# Substitutions in a nanobody designed against a Shewanella SirA family protein

The target was a SirA family protein from Shewanella.

Target sequence: MTFIDLTHYRCPLALVKLKMALKQLPSGDVLRVQLKDSGSRQDVPRFLEKANWQYVEIQNDAEILVLSITRGD

Starting nanobody, numbered sequentially along the chain: ELQLVESGGGLVQAGGSLTVSCAASGRTLSIYIQGWSRQAPGKERELVAVIFRNGTIDYADTVKGRFTISRDNAKNTLYLQMNSLKPEDTAMYYCAAQAFGSYRKAYWGQGTQVTVSG

Folding the sequences together gives this model.
């Protein structure tokens, strides 16, 4: 399992960093990501769906969004 | 129209084991991201376990090593085997199926109650 903390970034930089981490993600592995910025919390899930990445919300509250992400089929 | 029905909940002593099941109808579960979440009284719902469409599995840290998610595609059924149960595992357990693609929709069952007494 790979972990990345993006709570200190805003989009587009947060999304750029996420894309870089995802390129390195092995098949069958999970990337956990933490997001705080409201723009990133909106844009990251939209990107994941559009780019055919699978994800679920581990945590979603006013302070933080945590996603578990893996490759699409 | 995917429908999910959980079963297998009940009262169990601390240290005990229990398996809960989620029977799906209307659509094949395997096309969804499948998972279990739980909600204890006065707390927010939390993810317990997920199995992604490619078979990759993730667990909440609080249950890792004690709980096992599995599925039987022939029976269109998702399972959660719970071992070494603790009173803090007491919650309503919900089955979830999440659509995947350019639009995302989640389906939830009504839940099954698990109560762990000490």
């Amino acid at each position: 399992m790979t972990f990345i903390d993006l709570t200190h970034y805003r989009c587009p930089l947060a999304l750029v960093k996420l894309k870089m981490a995802l390129k390195q993600l092995p098949s069958g592995d999970v990337l956990r990501v933490q997001l705080k910025d409201s723009g990133s919390r909106q844009d990251v899930p939209r990107f994941l769906e559009k780019a055919n990445w699978q994800y679920v919300e581990i945590q979603n509250d006013a302070e933080i969004l945590v996603l578990s992400i893996t490759r699409g089929d | 129209e995917l429908q999910l029905v959980e079963s297998g909940g009940g009262l169990v002593q601390a240290g005990g084991s229990l398996t809960v099941s989620c029977a799906a109808s209307g659509r094949t579960l395997s096309i969804y991201i499948q998972g279990w979440s739980r909600q204890a009284p006065g707390k927010e719902r939390e993810l317990v376990a997920v199995i992604f469409r490619n078979g990759t599995i993730d667990y909440a840290d609080t249950v890792k090593g004690r709980f096992t998610i599995s599925r039987d595609n022939a029976k269109n059924t998702l399972y959660l085997q719970m071992n070494s149960l603790k009173p803090e595992d007491t919650a309503m357990y919900y089955c979830a199926a999440q659509a995947f693609g350019s639009y995302r929709k989640a389906y939830w069952g009504q839940g099954t109650q698990v109560t762990v007494s000490g």

All structures and effects on binding described here were computed, and none was measured.

## CDR2 and the target's strands

The substitution R53Y, in CDR2, was predicted to weaken binding, and the starting design was retained. Binder Arg53 had formed a backbone hydrogen bond to target Gln54 and a salt bridge with target Asp73. Tyrosine kept the backbone bond but gave up the ion pair, and its ring found no contact in exchange.

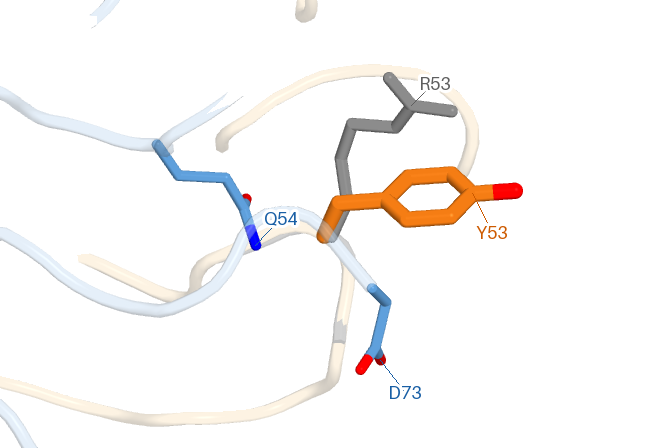
R53Y beside target Gln54 and Asp73, with the old side chain in gray, the new one in orange and target residues in blue. In every panel, a dashed line is a polar contact in that particular model; the discussion ignores those that don't recur across predictions.

The CDR2 mutant F52L/I57F was predicted to bind far worse than the starting design. Binder Phe52 had rested against target Gln54, Tyr55, Val56, Ser68 and Thr70, spanning two strands, whereas binder Ile57 only grazed target Val30. The mutant could not be placed reliably on the target. Loss of the aromatic ring was the likelier cause, although the two substitutions were not separated.

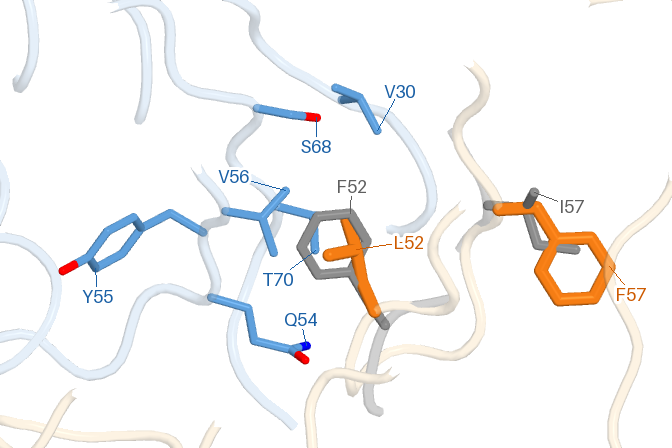
F52L and I57F, overlaid on the earlier pose, with target Val30, Gln54, Tyr55, Val56, Ser68 and Thr70.

R53T was predicted to strengthen binding, and this mutant became the best design so far. Threonine preserved the backbone bond to target Gln54, added another hydrogen bond to it and nestled against it. Neighboring binder Asn54 also gained a hydrogen bond to the backbone of target Arg71. Because tyrosine and threonine both sacrificed the salt bridge, their opposite outcomes suggested that the close fit of a short polar side chain made the difference.

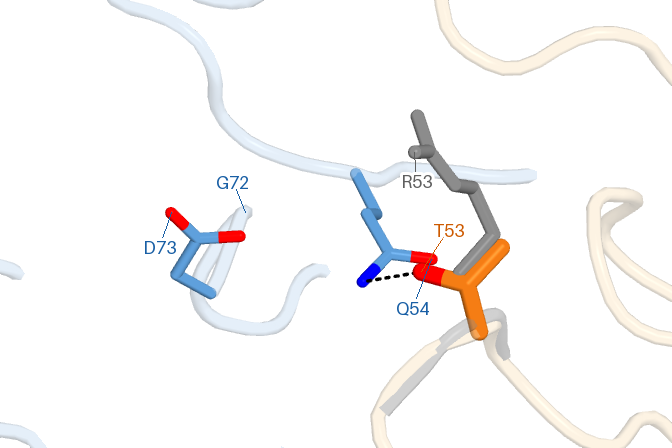
R53T with target Gln54, Gly72 and Asp73.

On the R53T background, F52T and Y59E in CDR2, together with Y103N in CDR3, were computed to be highly unfavorable. No reliable complex emerged. Threonine is probably too small to cover the patch under binder Phe52, but the mutant also changed Tyr59, whose backbone had bonded to target Arg32, and Tyr103, which had leaned on target Glu49.

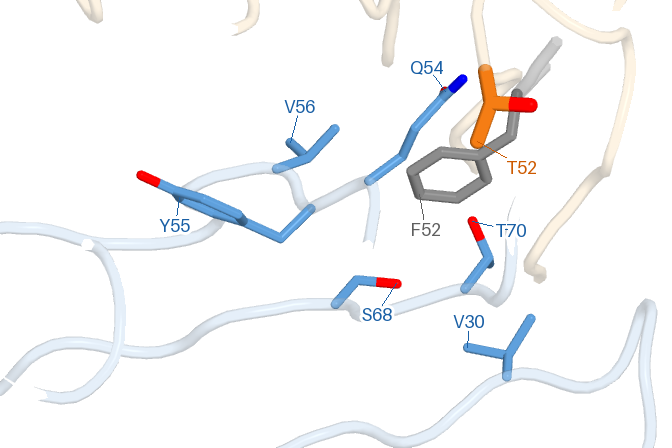
F52T with target Val30, Gln54, Tyr55, Val56, Ser68 and Thr70.

The single CDR2 mutant D58M was predicted to bind worse than the R53T design. Binder Asp58 had touched target Val30, formed a salt bridge with Arg32 and hydrogen-bonded to Ser68. Methionine lay against target Met1, Ile58 and Ser68 but made neither polar interaction. The backbone bond from binder Tyr59 to target Arg32 also disappeared, as did the contacts of binder Phe52 with target Ser68 and binder Thr56 with target Thr70. The carboxylate therefore appeared to help position this stretch of CDR2.

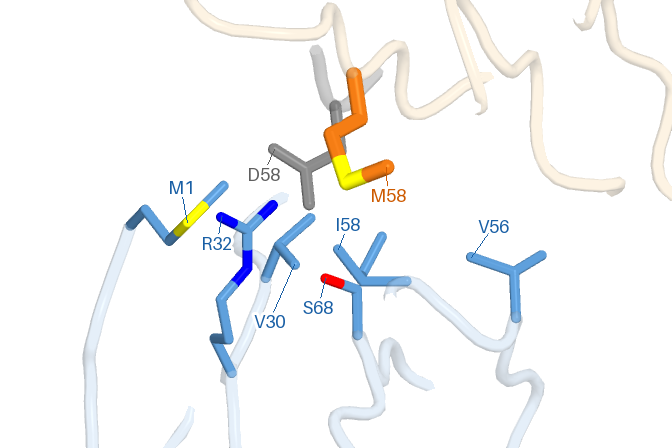
D58M with target Met1, Val30, Arg32, Val56, Ile58 and Ser68.

## The three CDRs around target Glu49 to Glu57

Combining I33H in CDR1, V50M in CDR2 and F100V in CDR3 was predicted to weaken binding greatly. Histidine sat closer to target Gln54 and Val56 than isoleucine had, and methionine maintained the contact with Val56. Valine, however, did not replace the contacts of binder Phe100 with target Asn52, Gln54 and Gly72. Despite some new packing elsewhere, binder Thr53 lost its backbone bond and packing with target Gln54, and framework Asp61 lost its salt bridge with target Arg32. These scattered changes could not be assigned to one substitution.

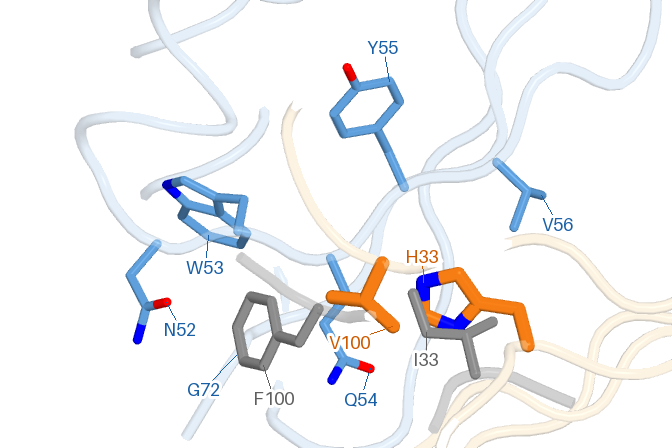
I33H and F100V with target Asn52 to Val56 and Gly72.

I33N alone was computed to be strongly unfavorable. Binder Ile33 had only brushed target Gln54, Tyr55 and Val56, and asparagine made firmer contact with Val56. Yet binder Thr53 no longer rested on target Gln54, and binder Gln98 lost its hydrogen bond to the backbone of target Tyr55. The contacts did not fully explain so large an effect. Isoleucine may have supported the adjacent loops, and partly burying a polar amide may have been costly.

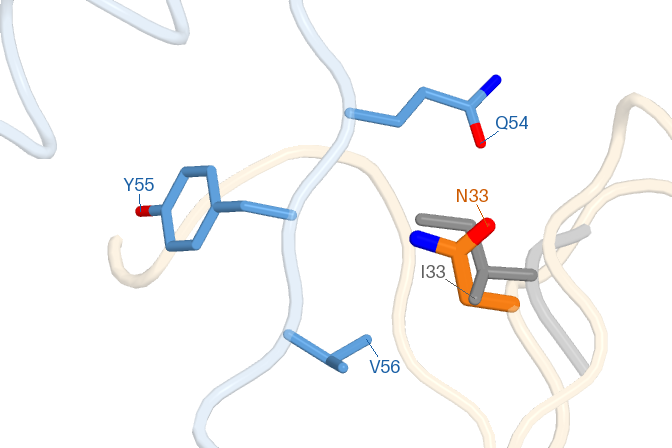
I33N with target Gln54, Tyr55 and Val56.

The F52M/Y103H mutant was predicted to bind much worse than the R53T design. Methionine reached the same target residues as phenylalanine, while histidine lost touch with target Glu49. Binder Asn54 switched its hydrogen bond from target Arg71 to Thr70, and binder Gln98 released target Tyr55. A flexible thioether may fill the site less well than a flat, rigid ring, although its effect was not isolated.

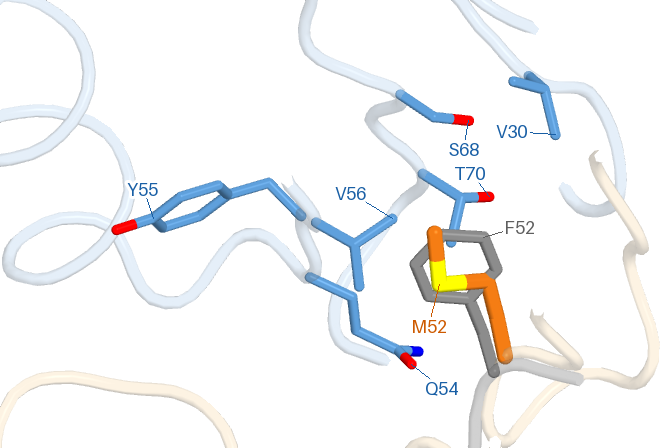
F52M with target Val30, Gln54, Tyr55, Val56, Ser68 and Thr70.

Y103W left predicted binding essentially unchanged and was not carried forward. Tryptophan made no lasting contact with the target, so the contact between binder Tyr103 and target Glu49 appeared to contribute little.

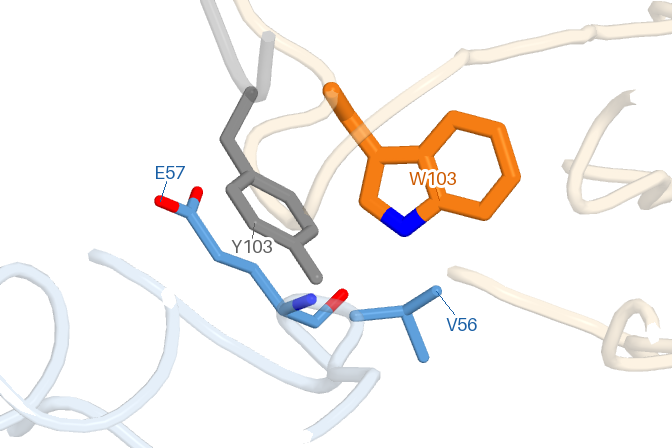
Y103W near target Val56 and Glu57, with the earlier binder overlaid on the new pose.

Together, I33V, F100D and Y103E were predicted to weaken binding. Binder Val33 only skimmed target Gln54 and Val56, Asp100 kept none of the phenylalanine's contacts, and Glu103 brought a negative charge close to target Glu57. Binder Thr56 and Gln98 also parted from target Thr70 and Tyr55, respectively. Both reduced packing and charge repulsion were plausible contributors.

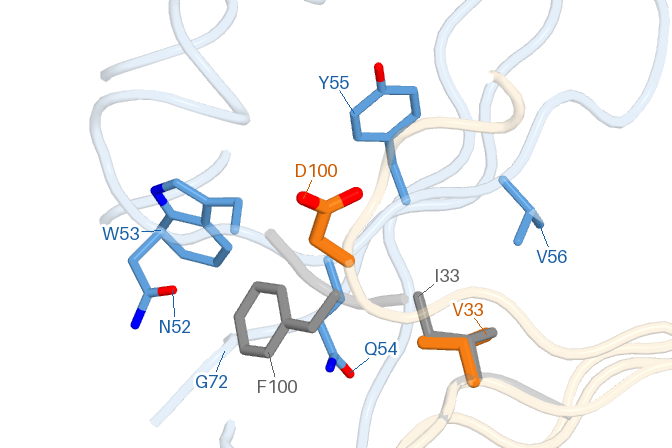
F100D and I33V with target Asn52 to Val56 and Gly72.

The single substitution F52H was computed to be very unfavorable, and it left the binding arrangement unresolved. Histidine is flat and aromatic, but smaller and more polar than phenylalanine. This mutant isolated binder position 52 and suggested that the patch around target Val56 called for a hydrophobic ring.

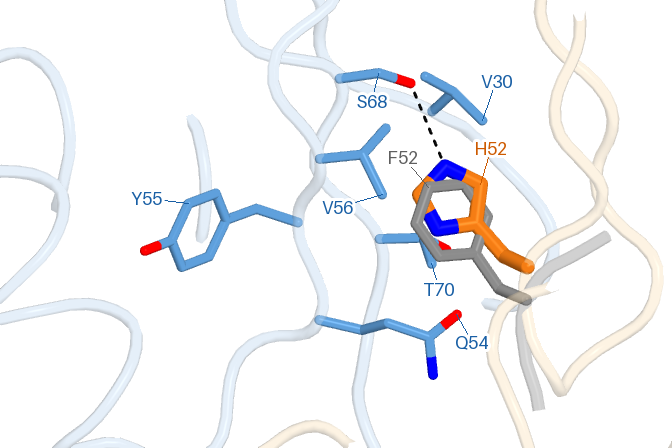
F52H with target Val30, Gln54, Tyr55, Val56, Ser68 and Thr70.

A mutant carrying T56I and Y59F in CDR2 and Q98D in CDR3 was predicted to bind far worse. Binder Ile56 stayed against target Gly28 and Asp29 but exchanged Thr70 for Val30. Binder Phe59 kept the bond to target Arg32, as expected for a backbone interaction, while Asp98 lost the bond to the backbone of target Tyr55. Unlike glutamine, aspartate cannot ordinarily donate a side-chain hydrogen bond, and its charge may have been poorly accommodated. Binder Asn54 and Phe100 also changed partners, leaving the cause uncertain.

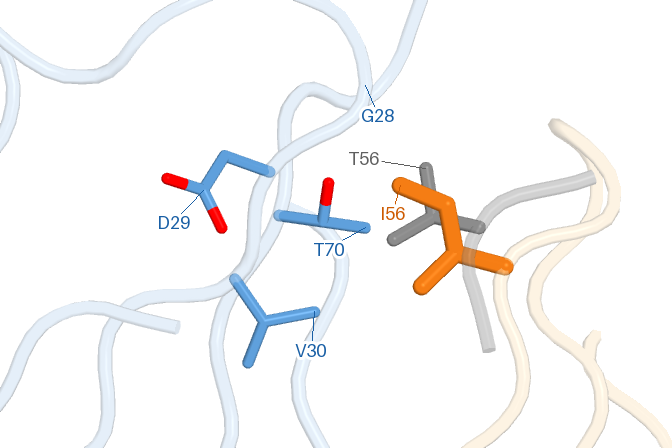
T56I with target Gly28, Asp29, Val30 and Thr70.

F52N with Y103F was predicted to weaken binding severely, and no dependable pose was obtained. Given the earlier tolerance at binder position 103, replacing the broadly contacting Phe52 with a small amide was the more probable cause.

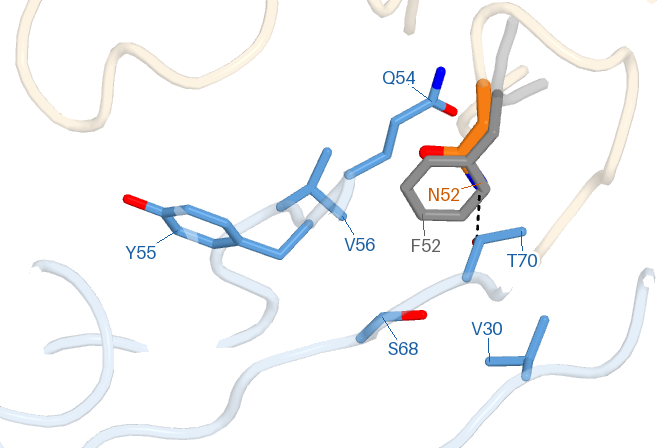
F52N with target Val30, Gln54, Tyr55, Val56, Ser68 and Thr70.

The pair F52Y/D58S was computed to be highly unfavorable. Tyrosine hydrogen-bonded to target Ser68, including its backbone, and still touched Gln54 and Thr70, but no longer covered Tyr55 or Val56. Binder Ser58 lost the aspartate's links to target Arg32 and Ser68, and binder Tyr59 and Thr56 lost the same contacts as in D58M. The new hydrogen bonds apparently did not compensate for these combined losses.

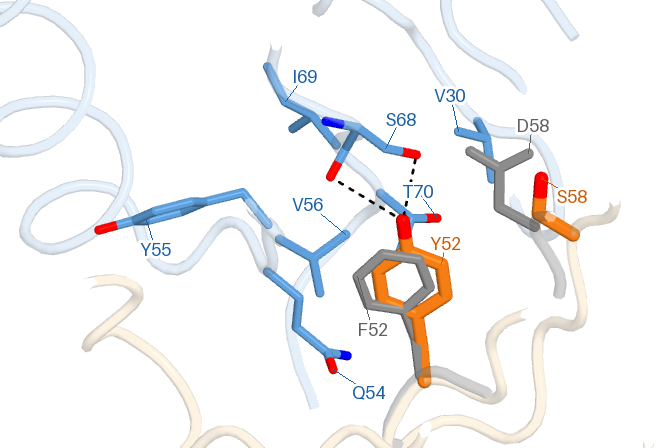
F52Y and D58S with target Val30, Gln54 to Val56 and Ser68 to Thr70.

## The CDR2 turn and the CDR3 flank

The N54W/T56S/Y103N mutant was predicted to bind better than the R53T design and replaced it as the best design so far. Binder Trp54 lay against target Asp73 in place of the asparagine's bond to Arg71. Binder Ser56 traded the threonine's packing against target Gly28, Asp29 and Thr70 for a hydrogen bond to the Gly28 backbone, and Asn103 made no persistent contact. Framework Leu47 now met target Val56 and Ile58, and binder Phe52 reached target Val30. Closer seating on the strands may have outweighed the loss of the bond from binder Gln98 to target Tyr55, but no single substitution could be credited.

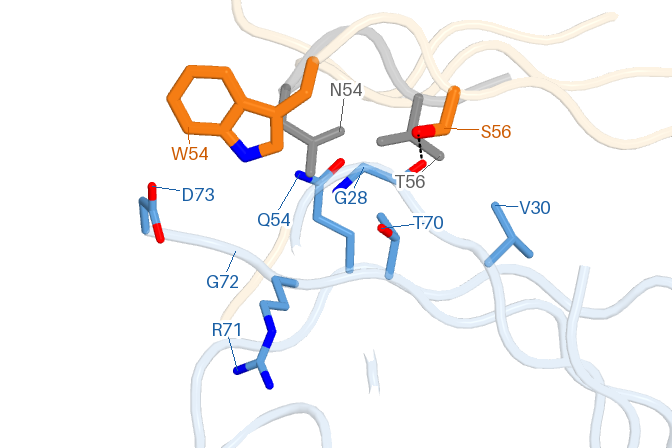
T56S and N54W with target Gly28, Val30, Gln54 and Thr70 to Asp73.

On that background, W54N and S56A were predicted to strengthen binding, and both were carried forward. The restored binder Asn54 hydrogen-bonded to target Thr70, replacing the tryptophan's contact with Asp73. Binder Ala56 gave up the bond to target Gly28 and settled against Thr70. Tryptophan was thus unnecessary, and a compact turn that offered target Thr70 both an amide and a methyl group appeared to fit better.

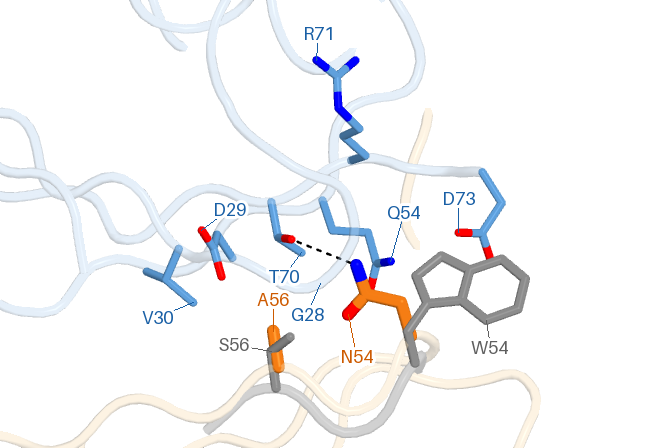
W54N and S56A with target Gly28 to Val30, Gln54, Thr70, Arg71 and Asp73.

Relative to this new best design so far, I33V with T53R was computed to be strongly unfavorable. Binder Ile33 had rested on target Gln54, which the shorter valine scarcely reached. Arginine recovered the salt bridge with target Asp73 and kept the backbone bond and packing at Gln54, but lacked the threonine's additional hydrogen bond. Packing of binder Phe52 against target Val30 and of binder Asp58 against target Ser68 was also lost. The result agreed with the earlier preference for threonine, although valine may have shared responsibility.

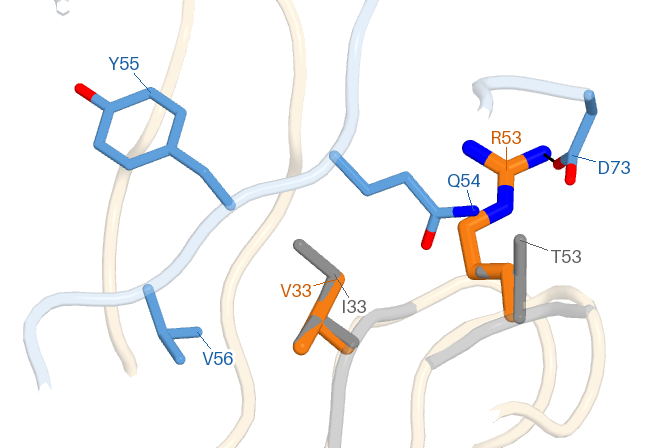
T53R and I33V with target Gln54, Tyr55, Val56 and Asp73.

The A56Q/R104V mutant was predicted to bind far worse and was not retained. In CDR3, Arg104 had lain against target Glu49 and Tyr55, forming a salt bridge with the former and hydrogen bonds to the backbone and side chain of the latter. Valine, short and uncharged, kept only a packing contact with Glu49. Binder Gln56 moved from target Thr70 to Gly28 and Val30, while binder Phe52 and Asp58 lost touch with target Val30 and Met1, respectively. Removal of the arginine network probably mattered, but crowding by glutamine could not be excluded.

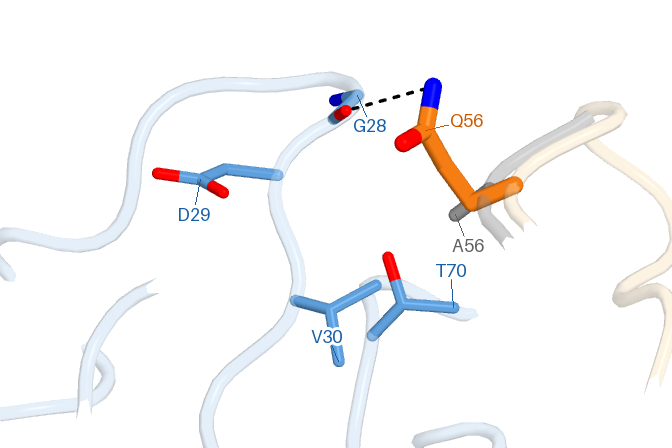
A56Q with target Gly28, Asp29, Val30 and Thr70.

## The whole interface

The best design overall came from the W54N/S56A mutant. It differed from the start by R53T, T56A and Y103N and was predicted to bind far better, with a confidently modelled interface.

Final sequence: ELQLVESGGGLVQAGGSLTVSCAASGRTLSIYIQGWSRQAPGKERELVAVIFTNGAIDYADTVKGRFTISRDNAKNTLYLQMNSLKPEDTAMYYCAAQAFGSNRKAYWGQGTQVTVSG

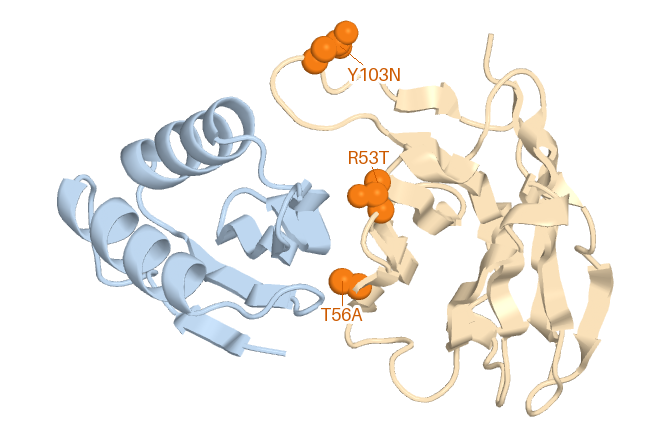
The final complex, with the target in pale blue, the binder in pale orange and side chains that differ from the start as orange spheres.

The predictions favored a binder that covered the target's strands with hydrophobic side chains. Binder Phe52 was central, with Leu47 and Val50 against target Val56, and Ile33 and Phe100 against target Gln54. In the CDR2 turn they favored compact residues: Thr53 hydrogen-bonding to target Gln54, and Asn54 with Ala56 engaging target Thr70. Complementary charges flanked this center, with binder Asp58 and Asp61 paired with target Arg32, and binder Arg104 linking target Glu49 and Tyr55. Binder position 103 needed no target contact.

The predictions argued most consistently against replacing binder Phe52, since every mutant lacking it fared far worse. They also disfavored asparagine at binder position 33, bulky residues at 53 and removal of the carboxylate at 58. Evidence from combined substitutions alone further suggested avoiding smaller residues at 100 and 104, and acidic residues at 98, 100 and 103.